Interviewer: The chemical problem here is a mixed surface: greasy side chains sit among arginines, with aspartates close by. A binder has to cover the grease and still answer the charges. The target is a cyanovirin-N domain-containing protein from the mushroom Candolleomyces, and the binder is an antibody Fv. Everything said here about structure or binding is calculated, not measured at the bench. Residues are counted sequentially along each chain.

Target sequence: MSFAKSSTDISIDASTTDLSANCRTMGGGSRRSVIRLNEYVGNNHGRFVVGGKDFGASATNIHLIQDTNNHTTYLVANLRDRFGSVRPTLLDLNSIIANKDGRLAYVGSLHTDCYPAGLIDDSFSFVRLLIHGCLGM

Starting antibody, the first reference: VH: EVKLLESGPGLVQPSQTLSLTCTVSGFSLTDYIVSWVRQPPGKGLEWIAAISPRGSTRYNSALKSRLSINRDTSKSQVFLKMNSLQTEDTAIYFCTRSDGDRILDYWGPGTMVTVSS VL: DIQMTQSPPSLSASLGDKVTITCQASQDIKIALAWYQQKPGKAPRQLIRYALILMLGTPSRFSGSGSGRDFSFSISNVASEDIASYYCLQYYDGWTFGAGTKLEIK

Computed backbone of the complex, before any changes:
């Protein structure tokens, strides 16, 4: 499921939010693929929302952090909250993007590595689902 | 701007009850968790209690039998009580704020509490 | 309760060194770990959230890494203003600080 494990030369264009990678195909070759994250990711009060749109409109410092030891790629940005402050935050792209035979595809948040939800209403525990969209797995 | 300010008695005697107040501004207690953290002189940080946006409470299990946390949301105040004080409870007491993934991101300056006869 | 084992308890470094501090959790806490700096006589300041994301205003010579149970915090090019105690905090379930690491300049 991890596109980062089966892809190389992973990059993001901060102005368009285009995620690009050389994705391995089932035949053993590779294909350059692009997916626009603004179509699938939003901002709610300074946090990424999987299934939202247009997070780039209220984001600065958009970049990737790649953890090669765990084959994980994080989307990182400073997101504006409803009070006008910015919040540095991240989203695990492996939980929402897959390599489907050389094509980057949005698959939503389907896996155990959903990363942190924003609101902990009456819980003193790390909540994985509310803002990062680990819904309906 | 977010601020937290602790106030308390400074010096108390063993066996008495400590009462501390955290006064907050720049945010609502119905939106954020407020915690108390203490630090004995020369020692590390110890989280001791928290109260959530809906008023749920959580306590450090080692101290729970002596602690009570409450609040008055209309006055933007959080209260900590600790019974049966001992000299080992001498510490700087901080209040601090969390909102899920912004754990303890704003701190007050702390208030020193000395438990001595 | 989730226990955090922080090492070492103290460090001596020369200016310009790279230093590394570790924390180990008693269970998988994903990336629910933060790092704090506390200068003498001051309240702690959060430097890092989500194990690896710098808070605004944190110099880029600070870094964090890890997930699951094993976490590291590093300072490149140690400067005199880095003299402080450093703490990890897990916030996966409840809140637990590591015991702290005191950094001194020799």
């Amino acid at each position: 499921m991890s596109f980062a494990k089966s892809s190389t030369d992973i990059s993001i264009d901060a102005s368009t939010t285009d995620l690009s990678a050389n994705c391995r195909t089932m035949g053993g070759g590779s294909r350059r693929s692009v997916i626009r994250l603004n179509e699938y990711v939003g901002n709610n009060h300074g946090r990424f929302v999987v299934g939202g749109k247009d997070f780039g409109a209220s984001a600065t410092n958009i970049h990737l952090i790649q953890d090669t030891n765990n084959h994980t790629t994080y989307l990182v940005a400073n997101l504006r909250d409803r009070f006008g402050s910015v919040r540095p935050t991240l989203l695990d792209l492996n939980s929402i993007i897959a390599n489907k035979d050389g094509r980057l595809a949005y698959v939503g948040s389907l896996h155990t590595d959903c990363y942190p939800a924003g609101l902990i209403d009456d819980s003193f525990s790390f909540v994985r689902l509310l803002i990062h969209g680990c819904l309906g797995m | 701007e977010v601020k937290l300010l602790e106030s308390g008695p400074g010096l108390v005697q063993p066996s008495q009850t400590l009462s501390l107040t955290c006064t907050v501004s720049g945010f609502s207690l119905t939106d954020y968790i407020v915690s108390w953290v203490r630090q004995p002189p020369g020692k590390g940080l110890e989280w001791i209690a928290a109260i959530s946006p809906r008023g749920s409470t959580r306590y450090n299990s080692a101290l729970k039998s002596r602690l009570s946390i409450n609040r008055d949301t209309s006055k933007s105040q959080v209260f900590l009580k600790m019974n049966s004080l001992q000299t080992e409870d001498t510490a700087i007491y901080f209040c601090t704020r969390s909102d899920g993934d912004r754990i303890l991101d704003y701190w007050g300056p702390g208030t020193m509490v000395t438990v001595s006869s | 309760d989730i226990q955090m084992t922080q090492s070492p308890p103290s460090l001596s470094a020369s200016l310009g060194d790279k230093v590394t501090i570790t924390c180990q959790a008693s269970q998988d806490i994903k990336i629910a770990l933060a790092w704090y700096q506390q200068k003498p006589g001051k309240a702690p300041r959060q430097l890092i959230r989500y194990a690896l994301i710098l808070m605004l205003g944190t110099p880029s010579r600070f870094s964090g890494s890890g997930s699951g149970r094993d976490f590291s915090f590093s300072i490149s090019n140690v400067a005199s203003e880095d003299i402080a105690s450093y703490y990890c905090l897990q916030y996966y379930d409840g809140w637990t600080f590591g015991a702290g690491t005191k950094l001194e300049i020799k």

The first candidate joins heavy-chain D101N in CDR-H3 to light-chain D93S in CDR-L3. What happens?

Designer: It is predicted to bind far more weakly, so the reference stands. Heavy-chain D101 forms a salt bridge with target R47, while light-chain D93 only grazes F124 and S125. The candidate's modelled complex is too uncertain to read new contacts. Losing a negative charge opposite R47 may contribute, but the edits come as a pair.

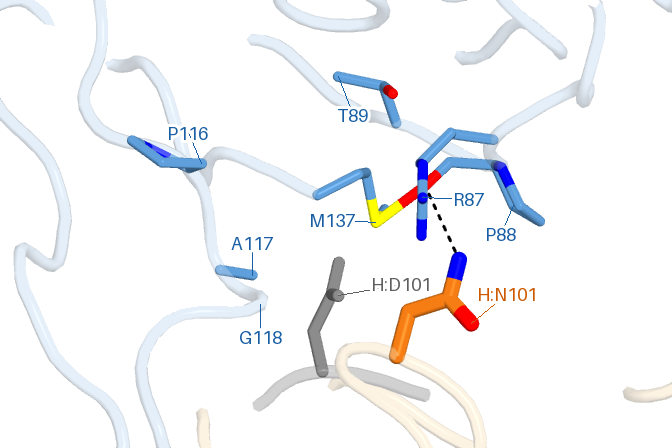
Close-up of heavy-chain D101N, with the old side chain gray, the new one orange and target residues including R87, P88 and T89 blue. Only one of the repeated predictions is pictured each time, with dashes for its possible hydrogen bonds; only those that persist from model to model count as bonds in the text.

Interviewer: Next is a single edit in CDR-H2, heavy-chain S56N.

Designer: This one is superior by the score and becomes the new reference. S56 rests against target D122; N56 hydrogen-bonds to it. Asparagine's larger polar side chain probably suits that acid better. Heavy-chain Y32 also comes to pack on F83.

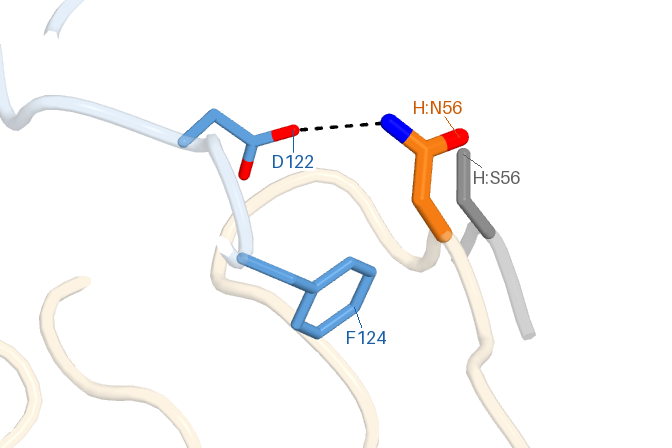
Close-up of heavy-chain S56N beside target residues D122 and F124.

Interviewer: Then light-chain L54I, in CDR-L2. The two side chains are the same size and equally greasy.

Designer: The edit is computed to be unfavorable, and it is dropped. Both leucine and isoleucine make only slight contact with target P88. The model even gains hydrogen bonds elsewhere, from heavy-chain G100 to D121 and from light-chain Y91 to F126, so the contacts do not explain the loss.

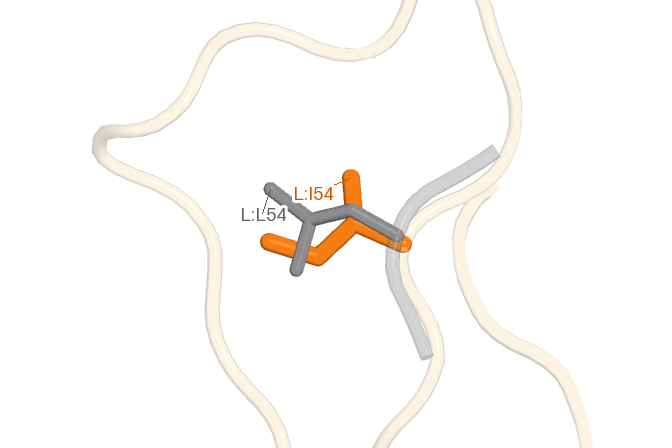
Close-up of light-chain L54I, with no target residue near enough to be drawn.

Interviewer: The next candidate returns heavy-chain N56 to serine and adds three light-chain edits: A32G/L52S/Y92F.

Designer: It is predicted to destabilize the complex severely, and the reference is kept. In the reference, N56 hydrogen-bonds to D122, light-chain A32 packs on F126, L52 covers I65 and L90, and Y92 lies on F126 and V127. No trustworthy replacement contacts can be read. Trimming greasy side chains could plausibly hurt, but no single edit can be blamed.

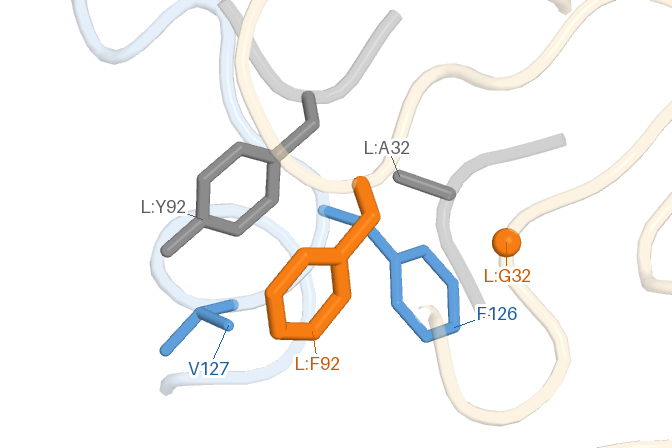
Close-up of light-chain Y92F and A32G near target residues F126 and V127.

Interviewer: Now two prolines enter CDR-H2, heavy-chain S52P/R58P, alongside light-chain Y92L/D93V in CDR-L3.

Designer: Computed binding goes down sharply, and none of the four is carried forward. Heavy-chain S52 hydrogen-bonds to D122 and R58 packs on F124; light-chain Y92 covers F126 and V127, and D93 hydrogen-bonds to S125. The new arrangement is unreliable. Proline and valine side chains cannot hydrogen-bond, which may cost the contacts at S52 and D93, though the shares are unknown.

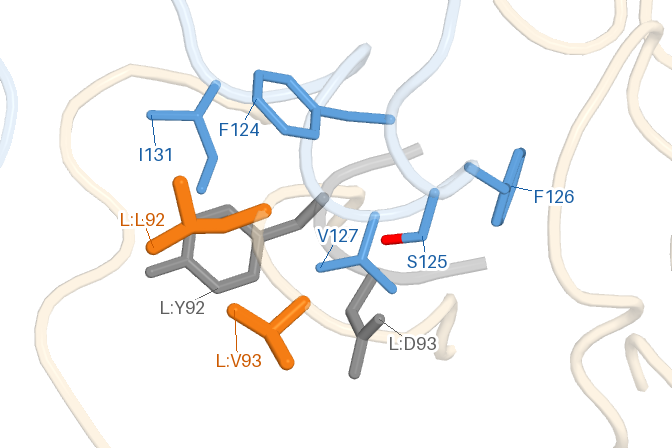
Close-up of light-chain Y92L and D93V near target residues F124, S125, F126, V127 and I131.

Interviewer: Heavy-chain T57I in CDR-H2 comes with light-chain I53L in CDR-L2.

Designer: The pair is predicted to bind more tightly, and both edits join the reference. Heavy-chain position 57 hardly meets F124 before or after. Light-chain I53 packs on V76, P88 and L90; L53 keeps P88 and L90 and trades V76 for T89. Leucine probably fits this greasy patch well, but the gain belongs to the pair.

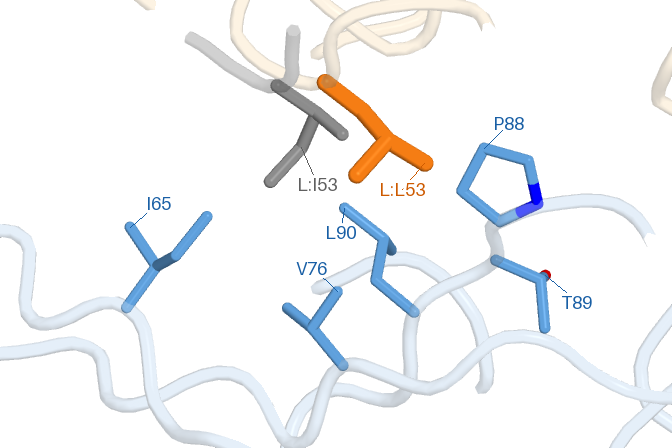
Close-up of light-chain I53L against target residues I65, V76, P88, T89 and L90.

Interviewer: Four edits follow: heavy-chain Y32L in CDR-H1, heavy-chain R97I/R102H in CDR-H3, and light-chain A32L in CDR-L1.

Designer: Together they are predicted to stabilize the complex, and all four are carried forward. Heavy-chain L32 still packs on F83, joined by I97, where R97 has no steady partner. R102 sits close to R87, like charge near like; H102 instead hydrogen-bonds to the backbone of G46. Light-chain L32 leaves F126 for V127, R128 and I131. The antibody also shifts on the target, so the credit stays shared; more greasy contact and less charge repulsion are likely reasons.

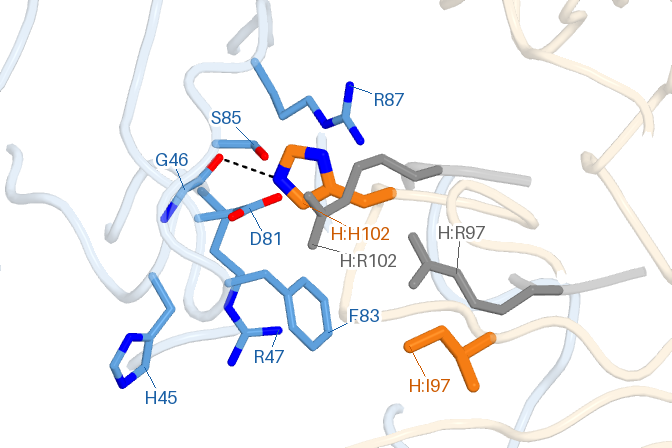
Close-up of heavy-chain R102H and R97I near target residues G46, R47, F83 and R87.

Interviewer: What about heavy-chain L32Q with heavy-chain R58K?

Designer: That candidate is inferior by the score, and the reference stays. Q32 still touches F83, and K58 still packs on F124. Heavy-chain D99 gains a salt bridge with R47, while F27 loses its packing on R82. Polar glutamine may suit F83 less than leucine does, but R58K could matter too.

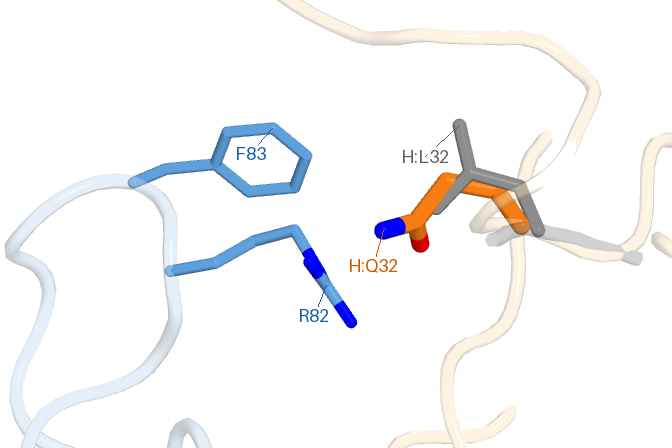
Close-up of heavy-chain L32Q beside target residues R82 and F83.

Interviewer: The next set is heavy-chain I33P/G100F with light-chain L53F/L54R.

Designer: Computed binding goes down by a large margin, and all four edits are left out. Heavy-chain I33 packs on F124, which P33 scarcely meets. F100 gains R47, and light-chain F53 reaches H63 and I65 but gives up T89 and L90. Position 54 still just brushes P88. The antibody shifts as well, and the new contacts seem not to repay what is lost.

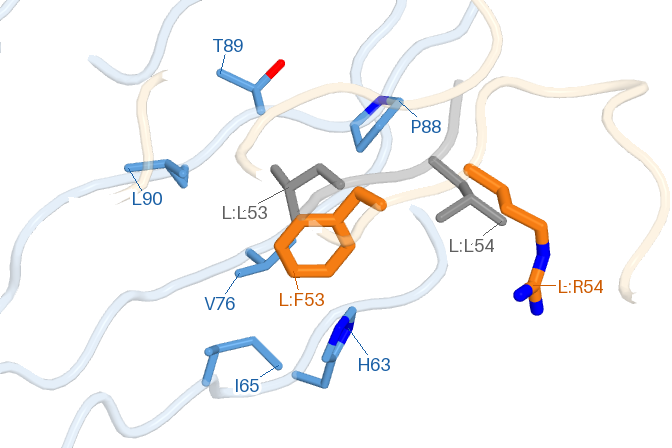
Close-up of light-chain L53F and L54R near target residues H63, I65, V76, P88 and L90.

Interviewer: Heavy-chain G100F returns in new company: light-chain L32G/L52M/Y92F.

Designer: Computed binding is essentially unchanged, so the reference is kept. Heavy-chain F100 packs on R47 and F126, and light-chain M52 on I65. Light-chain G32 nearly loses V127 and I131, while F92 stays on R128 as Y92 does. Gains and losses in greasy contact may roughly cancel.

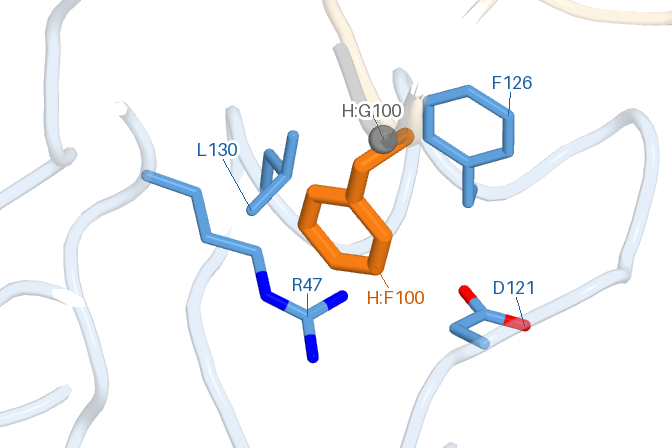
Close-up of heavy-chain G100F near target residues R47, D121, F126 and L130.

Interviewer: Now heavy-chain P53I/I97K/Y106Q, plus light-chain Y91K.

Designer: This set is computed to be strongly unfavorable and goes no further. Heavy-chain I53 gains packing on D121. But K97 leaves F83 and brings a positive charge near R87, and Q106 gives up Y106's hydrogen bonds to D81, S85 and R87 along with its packing on F83. Light-chain K91 loses V127. Swapping greasy or aromatic side chains for polar ones is the likely trouble, with blame undivided.

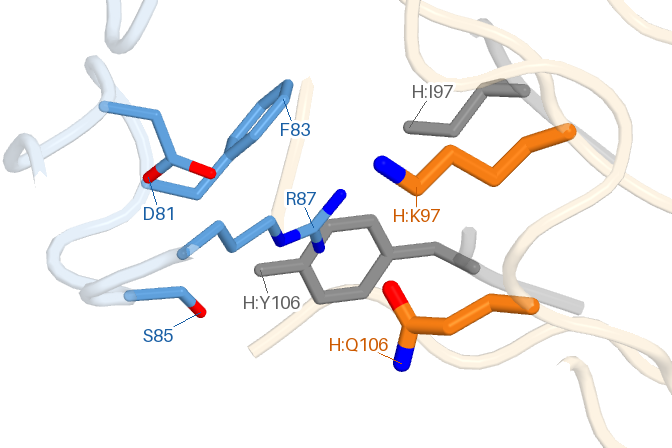
Close-up of heavy-chain Y106Q and I97K near target residues D81, F83, S85 and R87.

Interviewer: Another candidate puts back heavy-chain Y32 and R97, as L32Y/I97R, and adds heavy-chain G100F and light-chain K30F.

Designer: It is predicted to bind much more weakly, and the reference holds. Heavy-chain F100 packs on R47, S123 and F126, and light-chain F30 on I131 and H132. Around F83, though, Y32 makes little contact, R97 finds no steady partner, and V2 and F27 let go. Losing that greasy cluster may outweigh the gains.

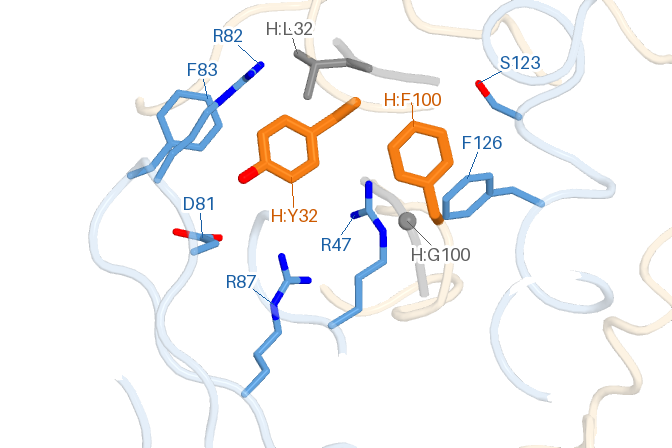
Close-up of heavy-chain G100F and L32Y near target residues R47, R82, F83 and F126.

Interviewer: Then heavy-chain N56S/I97R/H102K with light-chain L53I.

Designer: The combination is predicted to destabilize the complex badly, and nothing is carried forward. In the reference, N56 packs on D122, I97 on F83, and H102 bonds to G46; light-chain L53 covers V76, P88, T89 and L90. The new contacts cannot be read with confidence. Two added positive charges in a region containing R87 are a plausible cause, not an isolated one.

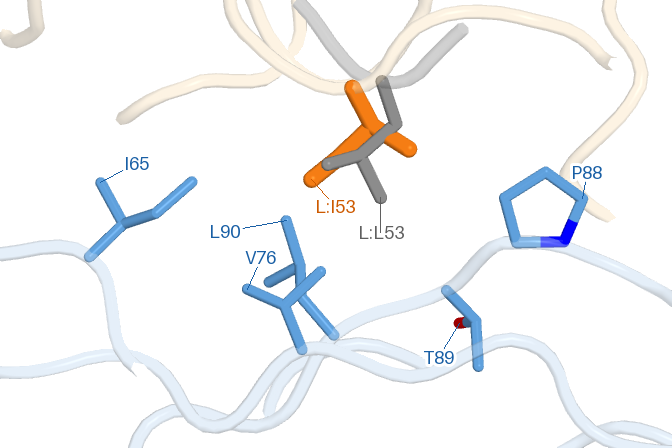
Close-up of light-chain L53I near target residues I65, V76, P88, T89 and L90.

Interviewer: And light-chain Y50I alone, in CDR-L2?

Designer: By the score it is far inferior, and the reference keeps its tyrosine. Y50 spans L90, V127 and I131; I50 holds only L90. Heavy-chain D101 also loses a hydrogen bond to T89. With one edit, the drop belongs to this change, probably because isoleucine is too small to cover the same patch.

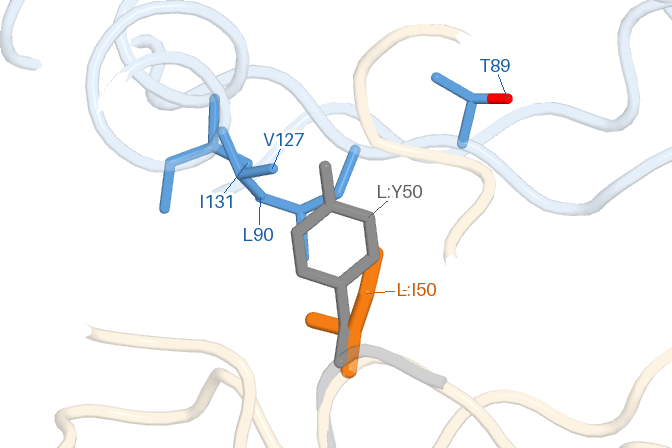
Close-up of light-chain Y50I near target residues T89, L90, V127 and I131.

Interviewer: Which design finishes as the overall best?

Designer: The reference formed by heavy-chain Y32L/R97I/R102H and light-chain A32L, on top of heavy-chain S56N/T57I and light-chain I53L. It is predicted to bind far more tightly than the start, though its modelled interface is only moderately certain.

Final antibody: VH: EVKLLESGPGLVQPSQTLSLTCTVSGFSLTDLIVSWVRQPPGKGLEWIAAISPRGNIRYNSALKSRLSINRDTSKSQVFLKMNSLQTEDTAIYFCTISDGDHILDYWGPGTMVTVSS VL: DIQMTQSPPSLSASLGDKVTITCQASQDIKILLAWYQQKPGKAPRQLIRYALLLMLGTPSRFSGSGSGRDFSFSISNVASEDIASYYCLQYYDGWTFGAGTKLEIK

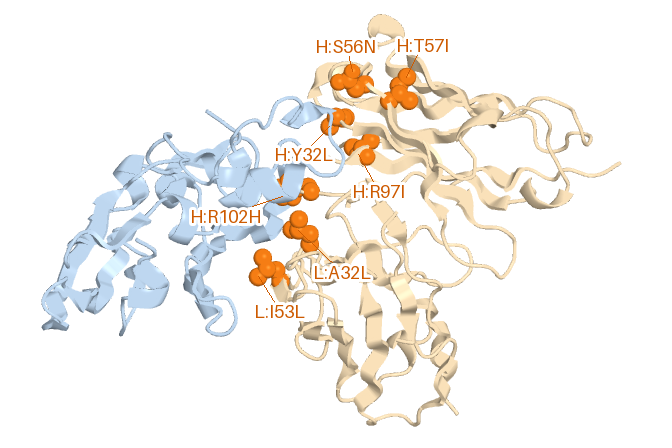
The whole final complex, with the target pale blue, the antibody pale orange and the side chains that differ from the start shown as orange spheres.

Interviewer: So what does this target want from a binder?

Designer: The predictions favor grease on grease, with acids placed to meet arginines. The clearest single-edit lessons are light-chain Y50, a broad aromatic over L90, V127 and I131, and heavy-chain N56, a polar partner for D122. Light-chain L54 also beats isoleucine, for reasons the contacts don't show.

Other lessons come from combined edits and are less certain. Around F83, heavy-chain positions 32 and 97 seem to want greasy side chains, and Y106 adds hydrogen bonds nearby. Heavy-chain I33 supports F124, and light-chain L53 suits the patch from V76 to L90. Heavy-chain D31 and D99 pair with R82, and D105 with R87, so keeping those acids looks sensible. Light-chain L32 makes good contacts, yet a set containing glycine there comes out level, so its need is unproven. Heavy-chain G100F gains contacts but never a better prediction.

What to avoid, on this evidence, is extra positive charge near R87, proline in the heavy-chain loops facing F124 and D122, and small or polar replacements where the antibody covers grease.